# Side-chain replacements in an antibody Fv against a Rhodopseudomonas toxin

The binder, an antibody Fv, covered a surface of a Rhodopseudomonas toxin made up of a short strand near the N-terminus and the faces of neighbouring helices, where nonpolar side chains lay among charged ones.

Target sequence: MARKFRLSEQAEADLNSIWRYIASADVRAANGQIDRLTEAMDLLAEAPLAGRARPEFGAQLRSFFLRGYTIFYVVTPGGIEIARVLHERMDIDPADFS

Starting design: VH: EVQLQESGPGLVKPSETLSLTCTVSGFSLDDDHLSWVRQPPGKGLEWLGVMLLKDKTKYNSVFKSRLTISKDNSKNQVSLKLSSVTAADTAVYYCARLLMYAPVFAYWGQGTLVTVSS VL: DIVLTQSPDSLAVSLGERATINCRASESLDSGFRYDLHWFQQKPGQPPKLLIYRAYIRRSGIPDRFSGSGSRTDFTLTISSLQAEDVAVYYCHQFNGGRSTFGGGTKVEIK

A model of the two together, with the target as the first chain:
Amino acid sequence: MARKFRLSEQAEADLNSIWRYIASADVRAANGQIDRLTEAMDLLAEAPLAGRARPEFGAQLRSFFLRGYTIFYVVTPGGIEIARVLHERMDIDPADFS
Amino acid sequence: EVQLQESGPGLVKPSETLSLTCTVSGFSLDDDHLSWVRQPPGKGLEWLGVMLLKDKTKYNSVFKSRLTISKDNSKNQVSLKLSSVTAADTAVYYCARLLMYAPVFAYWGQGTLVTVSS
Amino acid sequence: DIVLTQSPDSLAVSLGERATINCRASESLDSGFRYDLHWFQQKPGQPPKLLIYRAYIRRSGIPDRFSGSGSRTDFTLTISSLQAEDVAVYYCHQFNGGRSTFGGGTKVEIK
Repeated sequence: MARKFRLSEQAEADLNSIWRYIASADVRAANGQIDRLTEAMDLLAEAPLAGRARPEFGAQLRSFFLRGYTIFYVVTPGGIEIARVLHERMDIDPADFS
Repeated sequence: EVQLQESGPGLVKPSETLSLTCTVSGFSLDDDHLSWVRQPPGKGLEWLGVMLLKDKTKYNSVFKSRLTISKDNSKNQVSLKLSSVTAADTAVYYCARLLMYAPVFAYWGQGTLVTVSS
Repeated sequence: DIVLTQSPDSLAVSLGERATINCRASESLDSGFRYDLHWFQQKPGQPPKLLIYRAYIRRSGIPDRFSGSGSRTDFTLTISSLQAEDVAVYYCHQFNGGRSTFGGGTKVEIK
């Protein structure tokens, strides 16, 4: 079975918010940023330990920084699950992962 | 929590106007798009139209001459009006939230059956 | 408008066997890097339920036996090992230029 990523509902909401923010100025740039983030998620599913361990936010949580955003994920038997996608300037709180 | 609920009369007479309301919670109608989709009994899904950002609308060309979608932000509602109905307009009517990053209808109401009958 | 043609119209599959549903678009769905083709499951009396979006991404809570594949005009939904709860009608869907279309549906039954 190929390793895959899946998005939590919160991560879906995060991606939708990222799209809306960028698209207010440039729809093509918004689509491009989503594509880069989801491509990074594909790569992380194949190499789950490439991200940094973040036990301060959750025992199994890992993070990966890309182009102003941090992808937070956990490793699963079939790949990874994306917990959040947060902008680099946002304050990060353990409650963001509950 | 995102919730969508369709409401309106279940029976409409031929030649009259079908009027439905979708009441939403958990997101802002100014920030996301809401669409209407219908399904005649035993048939497939038919997209009717969408309320886009800045109160722009797009309609399925088959229904465009009879269809109006409007928004009331103070009530968190999007409305559907379909004029000059016939028996062919009998269907379950759904509202659905379009997440534009995909773009995909990720959230749906339960649907409401409208029967067009004399 | 982009026409989506599903095949077959109906499909009977033994429990635990593979089910394959095809969707063909009348024009390429290439929106740059990705394909904006989505798959829904619908059971009687229920709204459609999103399974797979952007051709390949499985939604949270959807079992691993569901997968999407394909490109440009030809897309496939695969159920690797059919379960009793997978009896439903399956629809492909696309959104482009503010306009949406659905495939005609594929009814999946247990053989």

Residues are numbered sequentially along each chain, not by an antibody convention. Binder residues are marked VH or VL, and unmarked residues belong to the target. All structures were modelled, and every effect on binding was judged from those models rather than measured.

In the starting design, CDR-H3 and CDR-H1 lay against the helix carrying E12, N16, W19 and R20. CDR-L2 and the adjoining framework followed the strand from F5 to L7, and CDR-L1 reached D35 and E39. Each candidate was made from the best design so far and compared with it.

## VH Y101D + VH Y107I

VH Y101D + VH Y107I was predicted to impair binding severely. VH Y101, in CDR-H3, had packed against E12, L15, N16, W19 and I34, whereas VH Y107 only grazed E9. The candidate could not be placed reliably on the target. A short, charged aspartate probably suited the largely nonpolar pocket poorly, although the replacements were not tested separately. The starting design was retained.

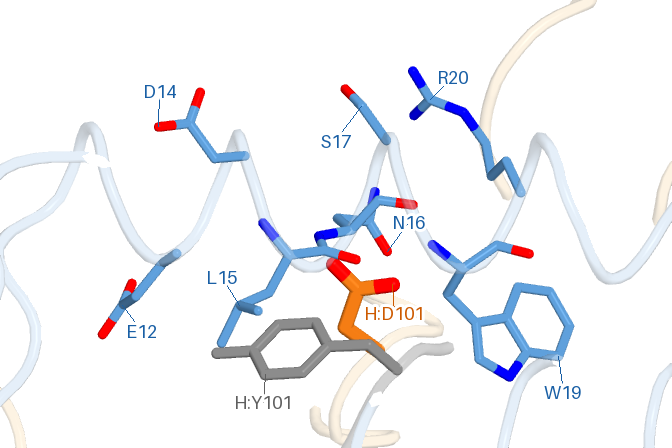
VH Y101D laid onto the earlier design's pose near E12, L15, N16 and W19, with the old side chain gray, the new one orange and target residues blue. Only one of the repeated predictions is pictured each time, with dashes for its possible hydrogen bonds; the text goes by what most predictions agree on, which may be fewer bonds.

## VH M100F + VL S60G

With VH M100F + VL S60G, predicted binding was greatly reduced. VH M100 had rested on W19 and hydrogen-bonded to N16 through its backbone, while VL S60, in CDR-L2, made only faint contacts. No dependable pose emerged, and the pair was dropped. A rigid ring may have fitted less well than flexible methionine, or glycine may have loosened CDR-L2.

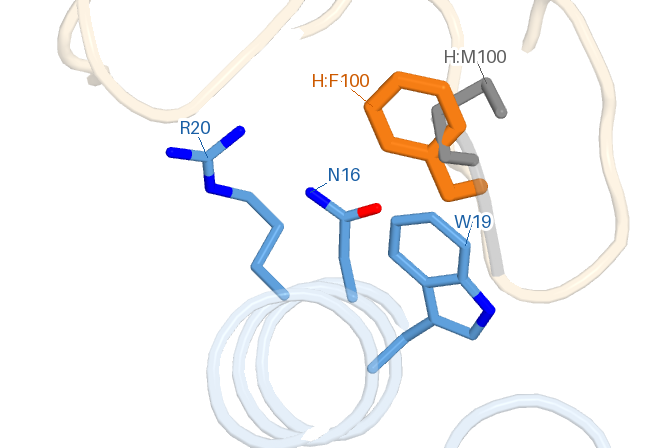
VH M100F beside N16, W19 and R20.

## VL R34A + VL S60V

VL R34A + VL S60V left predicted binding essentially unchanged. VL position 34, in CDR-L1, barely reached D35 with either side chain. VL V60 packed against L7 and S8, and VH D31 gained a backbone hydrogen bond to R20. These additions brought no net benefit, and neither replacement was kept.

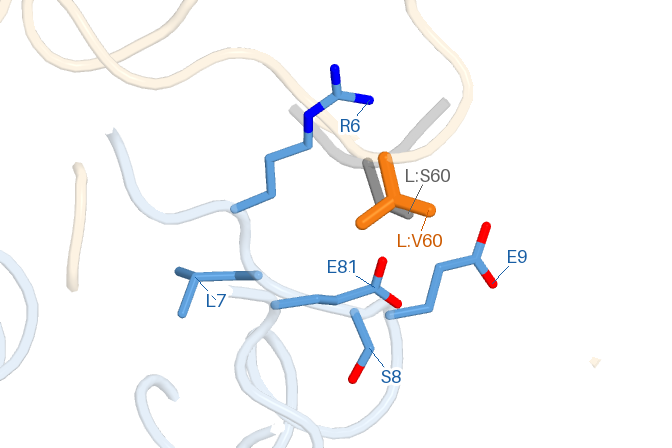
VL S60V near R6, L7, S8 and E9.

## VH L99V + VL I57F

The candidate carrying VH L99V + VL I57F was predicted to bind far worse. VH L99, in CDR-H3, had packed against N16, and VL I57, in CDR-L2, against F5. The new complex was too uncertain to interpret. Valine may have been too short or phenylalanine too bulky, and the starting design remained in place.

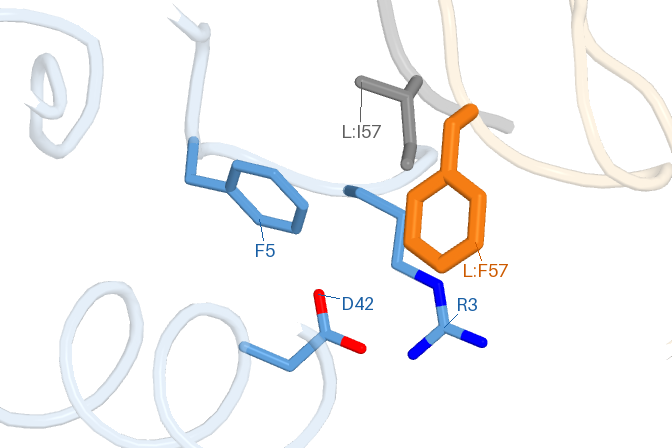
VL I57F near R3, F5 and D42.

## VH L99Y + VL I57L

VH L99Y + VL I57L was predicted to improve binding. VH Y99 kept the N16 contact and extended across E12 and A13, VL L57 stayed on F5, and VH Y101 additionally reached L7. Broader coverage of the helix by the aromatic ring was a plausible explanation, though the leucine may have contributed. This candidate became the best design so far.

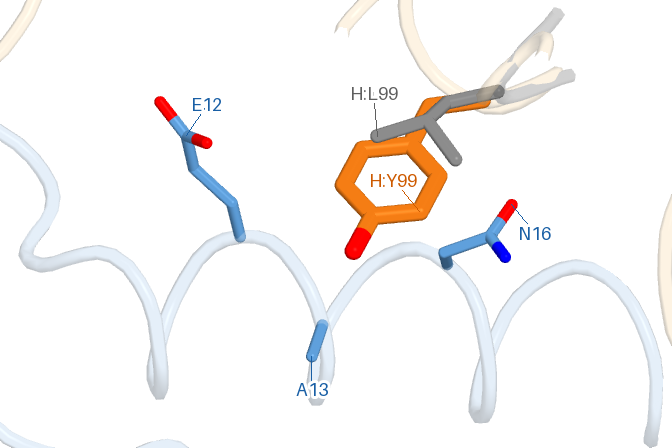
VH L99Y beside E12, A13 and N16.

## VH D32N + VL R58S

Predicted binding was about the same after VH D32N + VL R58S. In CDR-H1, VH N32 lost the hydrogen bond that aspartate had made to N16. In CDR-L2, VL S58 still packed against R6 without placing a positive charge beside it. VL R34 also gained a hydrogen bond to N31, and VL R59 a backbone hydrogen bond to R6. Gains and losses may have cancelled, and the pair was not adopted.

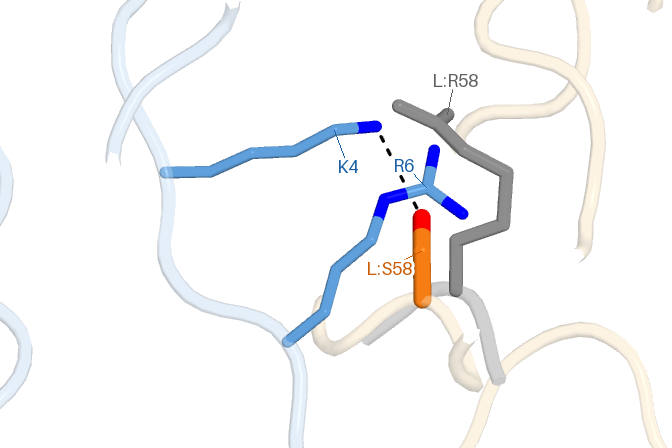
VL R58S beside K4 and R6.

## VH M100S + VL R34H

VH M100S + VL R34H sharply reduced predicted binding. In the best design so far, VH M100 lay on W19 and VL R34 formed a salt bridge with D35. Serine offers little nonpolar surface, and histidine is shorter than arginine and mostly uncharged, so both contacts may have suffered. The candidate had no reliable pose and was discarded.

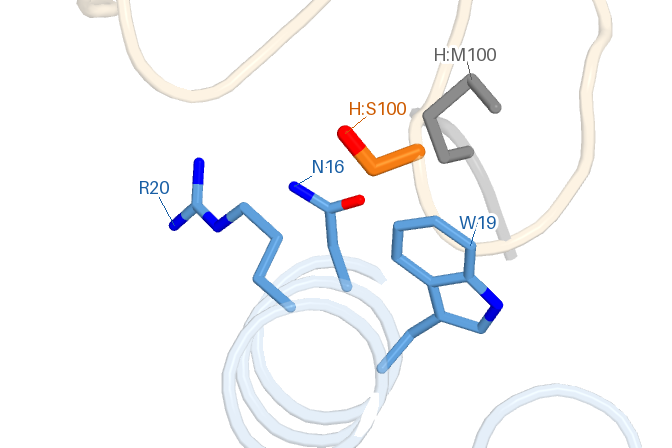
VH M100S near N16, W19 and R20.

## VH D32E + VH Y107Q

VH D32E + VH Y107Q was predicted to impair binding. The longer VH E32 formed a salt bridge with R20 but gave up the hydrogen bond to N16. VH Y107 had by then formed a hydrogen bond to E9, whereas VH Q107 made no lasting contact. The salt bridge apparently did not compensate for these losses, and the pair was rejected.

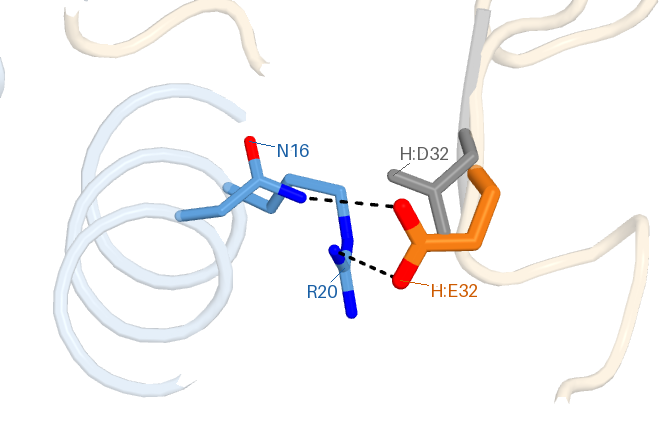
VH D32E near N16 and R20.

## VH Y99A + VH Y101N

With VH Y99A + VH Y101N, the Fv was predicted to bind much worse. The replacements removed both the ring covering E12, A13 and N16 and the ring reaching L7, L15, W19 and I34. The model no longer settled on a pose, probably because small side chains could not supply that packing. Both tyrosines were retained.

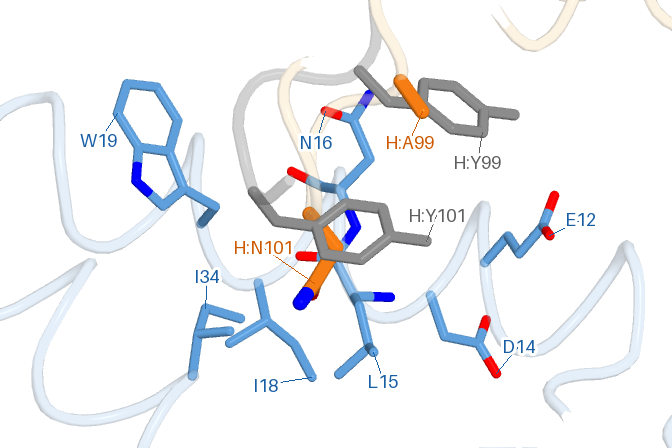
VH Y99A + VH Y101N laid onto the earlier design's pose near E12, L15, N16, W19 and I34.

## VH M100A + VL R34H

VH M100A + VL R34H was predicted to impair binding strongly, and was set aside. No trustworthy complex was obtained. Alanine, though nonpolar, was probably too small to cover W19 as methionine had. This candidate shared VL R34H with the serine variant, however, so disruption of the D35 salt bridge could also have explained both results.

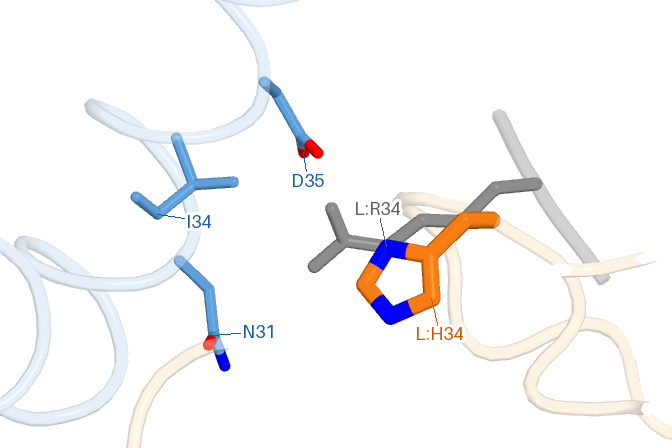
VL R34H laid onto the earlier design's pose near N31, I34 and D35.

## VL F33S + VL R58L

Predicted binding was improved by VL F33S + VL R58L. VL F33, in CDR-L1, no longer held a steady contact, whereas VL S33 hydrogen-bonded to E39. VL L58 kept the packing against R6 and removed the like charge beside it. Either change could have helped, since a hydroxyl suits a carboxylate and leucine can lie along an arginine without repelling it. Both were carried forward.

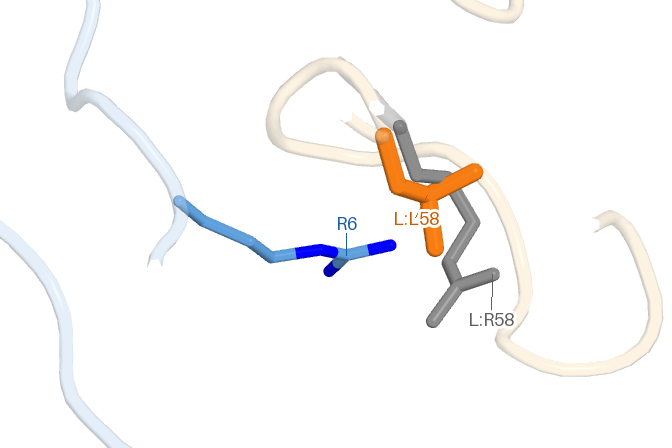
VL R58L beside R6.

## VL Y53H + VL R59A

The VL Y53H + VL R59A candidate was predicted to bind worse. At framework position VL 53, histidine packed against E12 instead of L7, and VL A59, in CDR-L2, lost the salt bridge to E12. The contact of VH Y101 with L7 and the salt bridge from VL R34 to D35 also disappeared. New hydrogen bonds, from VL S33 to D35 and from the CDR-L2 backbone to that of L7, seemingly did not make up for this. The pair was not kept.

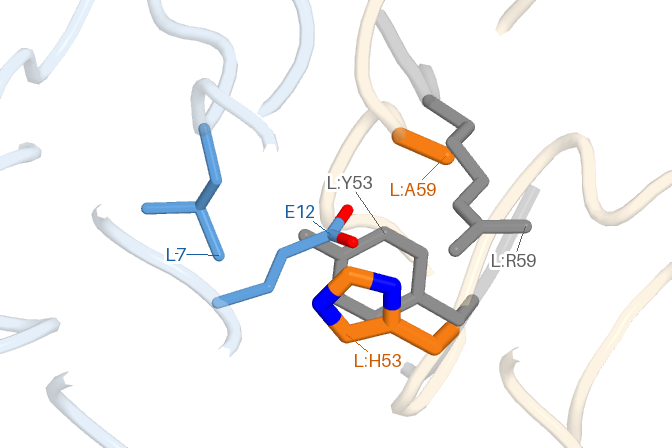
VL Y53H + VL R59A near L7 and E12.

## VH D32N + VL Y53F

VH D32N + VL Y53F reduced predicted binding. In the best design so far, VH D32 engaged both N16 and R20, but neutral asparagine only brushed them. VL F53 still packed against L7, and VL S60 gained a hydrogen bond to E81. Loss of the carboxylate was a likely cause, although the same replacement had been tolerated alongside VL R58S and the missing tyrosine hydroxyl may have mattered. Neither replacement was adopted.

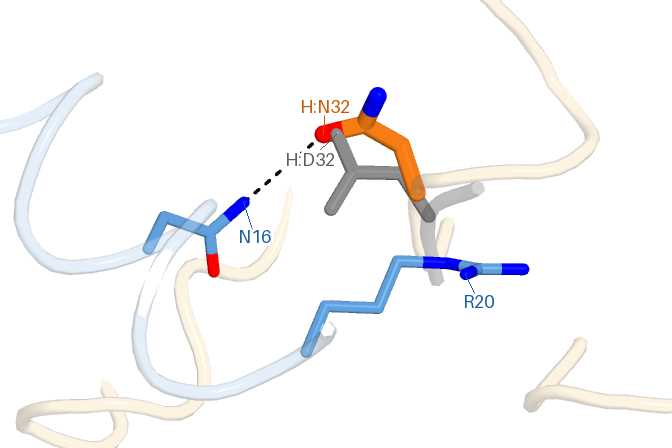
VH D32N near N16 and R20.

## VH M100I + VH Y101N

Predicted binding fell steeply with VH M100I + VH Y101N. Both original residues had packed against W19, and the candidate lacked a credible pose. Asparagine probably left the pocket underfilled, so the result said little about isoleucine alone. The best design so far was unchanged.

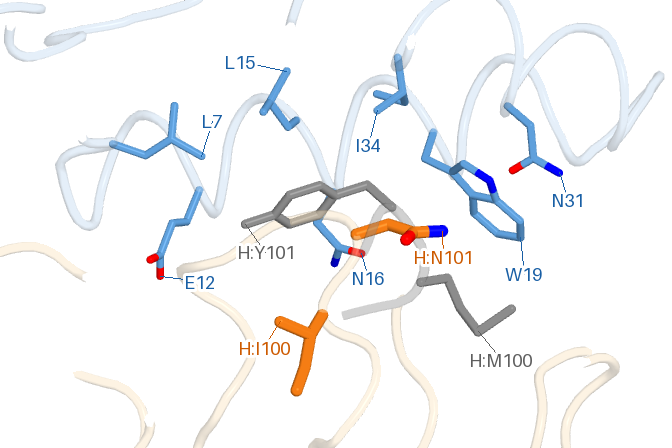
VH M100I + VH Y101N laid onto the earlier design's pose near L15, N16, W19 and I34.

## VH T57P + VH Y101W

With VH T57P + VH Y101W, the Fv was predicted to bind better. VH position 57, in CDR-H2, had no steady target contact before or after. VH W101 preserved the packing against L7, E12, L15, N16, W19 and I34 and added a hydrogen bond to the E12 backbone. VL Y53 and VL R59 gained packing against E12, while the backbone hydrogen bond from VH M100 to N16 and the salt bridge from VL D64 to R6 were lost. The indole, with its larger ring system and NH donor, was the likelier source of the gain, though an indirect effect of proline was not excluded. Both replacements were kept.

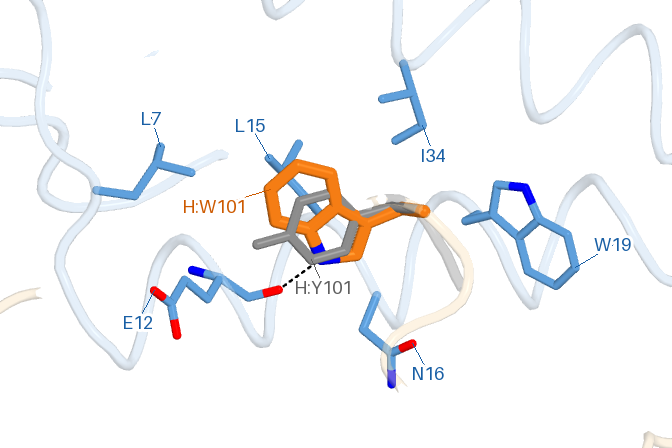
VH Y101W among L7, E12, L15, N16, W19 and I34.

## The final design and what the target favored

The best design overall carried VH T57P + VH L99Y + VH Y101W and VL F33S + VL I57L + VL R58L. It was predicted to bind far better than the starting design, with a confidently modelled interface.

Final design: VH: EVQLQESGPGLVKPSETLSLTCTVSGFSLDDDHLSWVRQPPGKGLEWLGVMLLKDKPKYNSVFKSRLTISKDNSKNQVSLKLSSVTAADTAVYYCARLYMWAPVFAYWGQGTLVTVSS VL: DIVLTQSPDSLAVSLGERATINCRASESLDSGSRYDLHWFQQKPGQPPKLLIYRAYLLRSGIPDRFSGSGSRTDFTLTISSLQAEDVAVYYCHQFNGGRSTFGGGTKVEIK

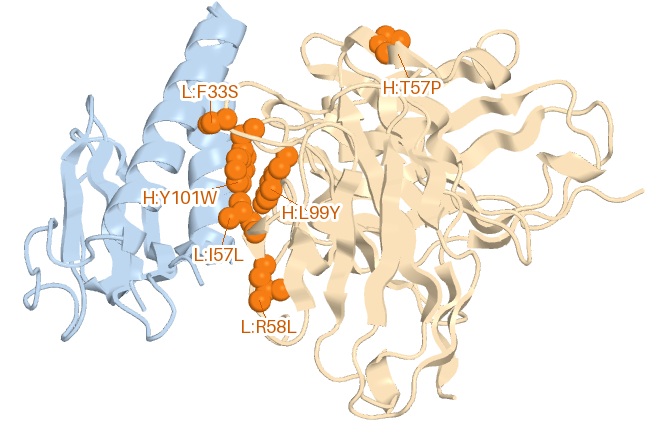
The whole final complex, with the target pale blue, the binder pale orange and side chains that differ from the start shown as orange spheres.

Because replacements were made in pairs, preferences at single positions remained inferences. The predictions favored an interface centred on CDR-H3, with a large aromatic at VH 101 among L7, L15, W19 and I34, tyrosine at VH 99 over E12 and N16, and methionine at VH 100 on W19. Along the strand, they favored leucine at VL 57 against F5, an uncharged leucine at VL 58 against R6, and tyrosine at VL 53 against L7. The favored polar partners were VH D32 for N16, VL R59 for E12, VL S33 for E39 and VL R34 for D35, although alanine at VL 34 had been tolerated before that salt bridge formed.

The predictions argued most strongly against small polar residues at VH 101, smaller side chains at VH 99 and replacement of VH M100, each of which appeared only in candidates with large predicted losses. They also discouraged giving up established salt bridges and hydrogen bonds in exchange for new contacts elsewhere.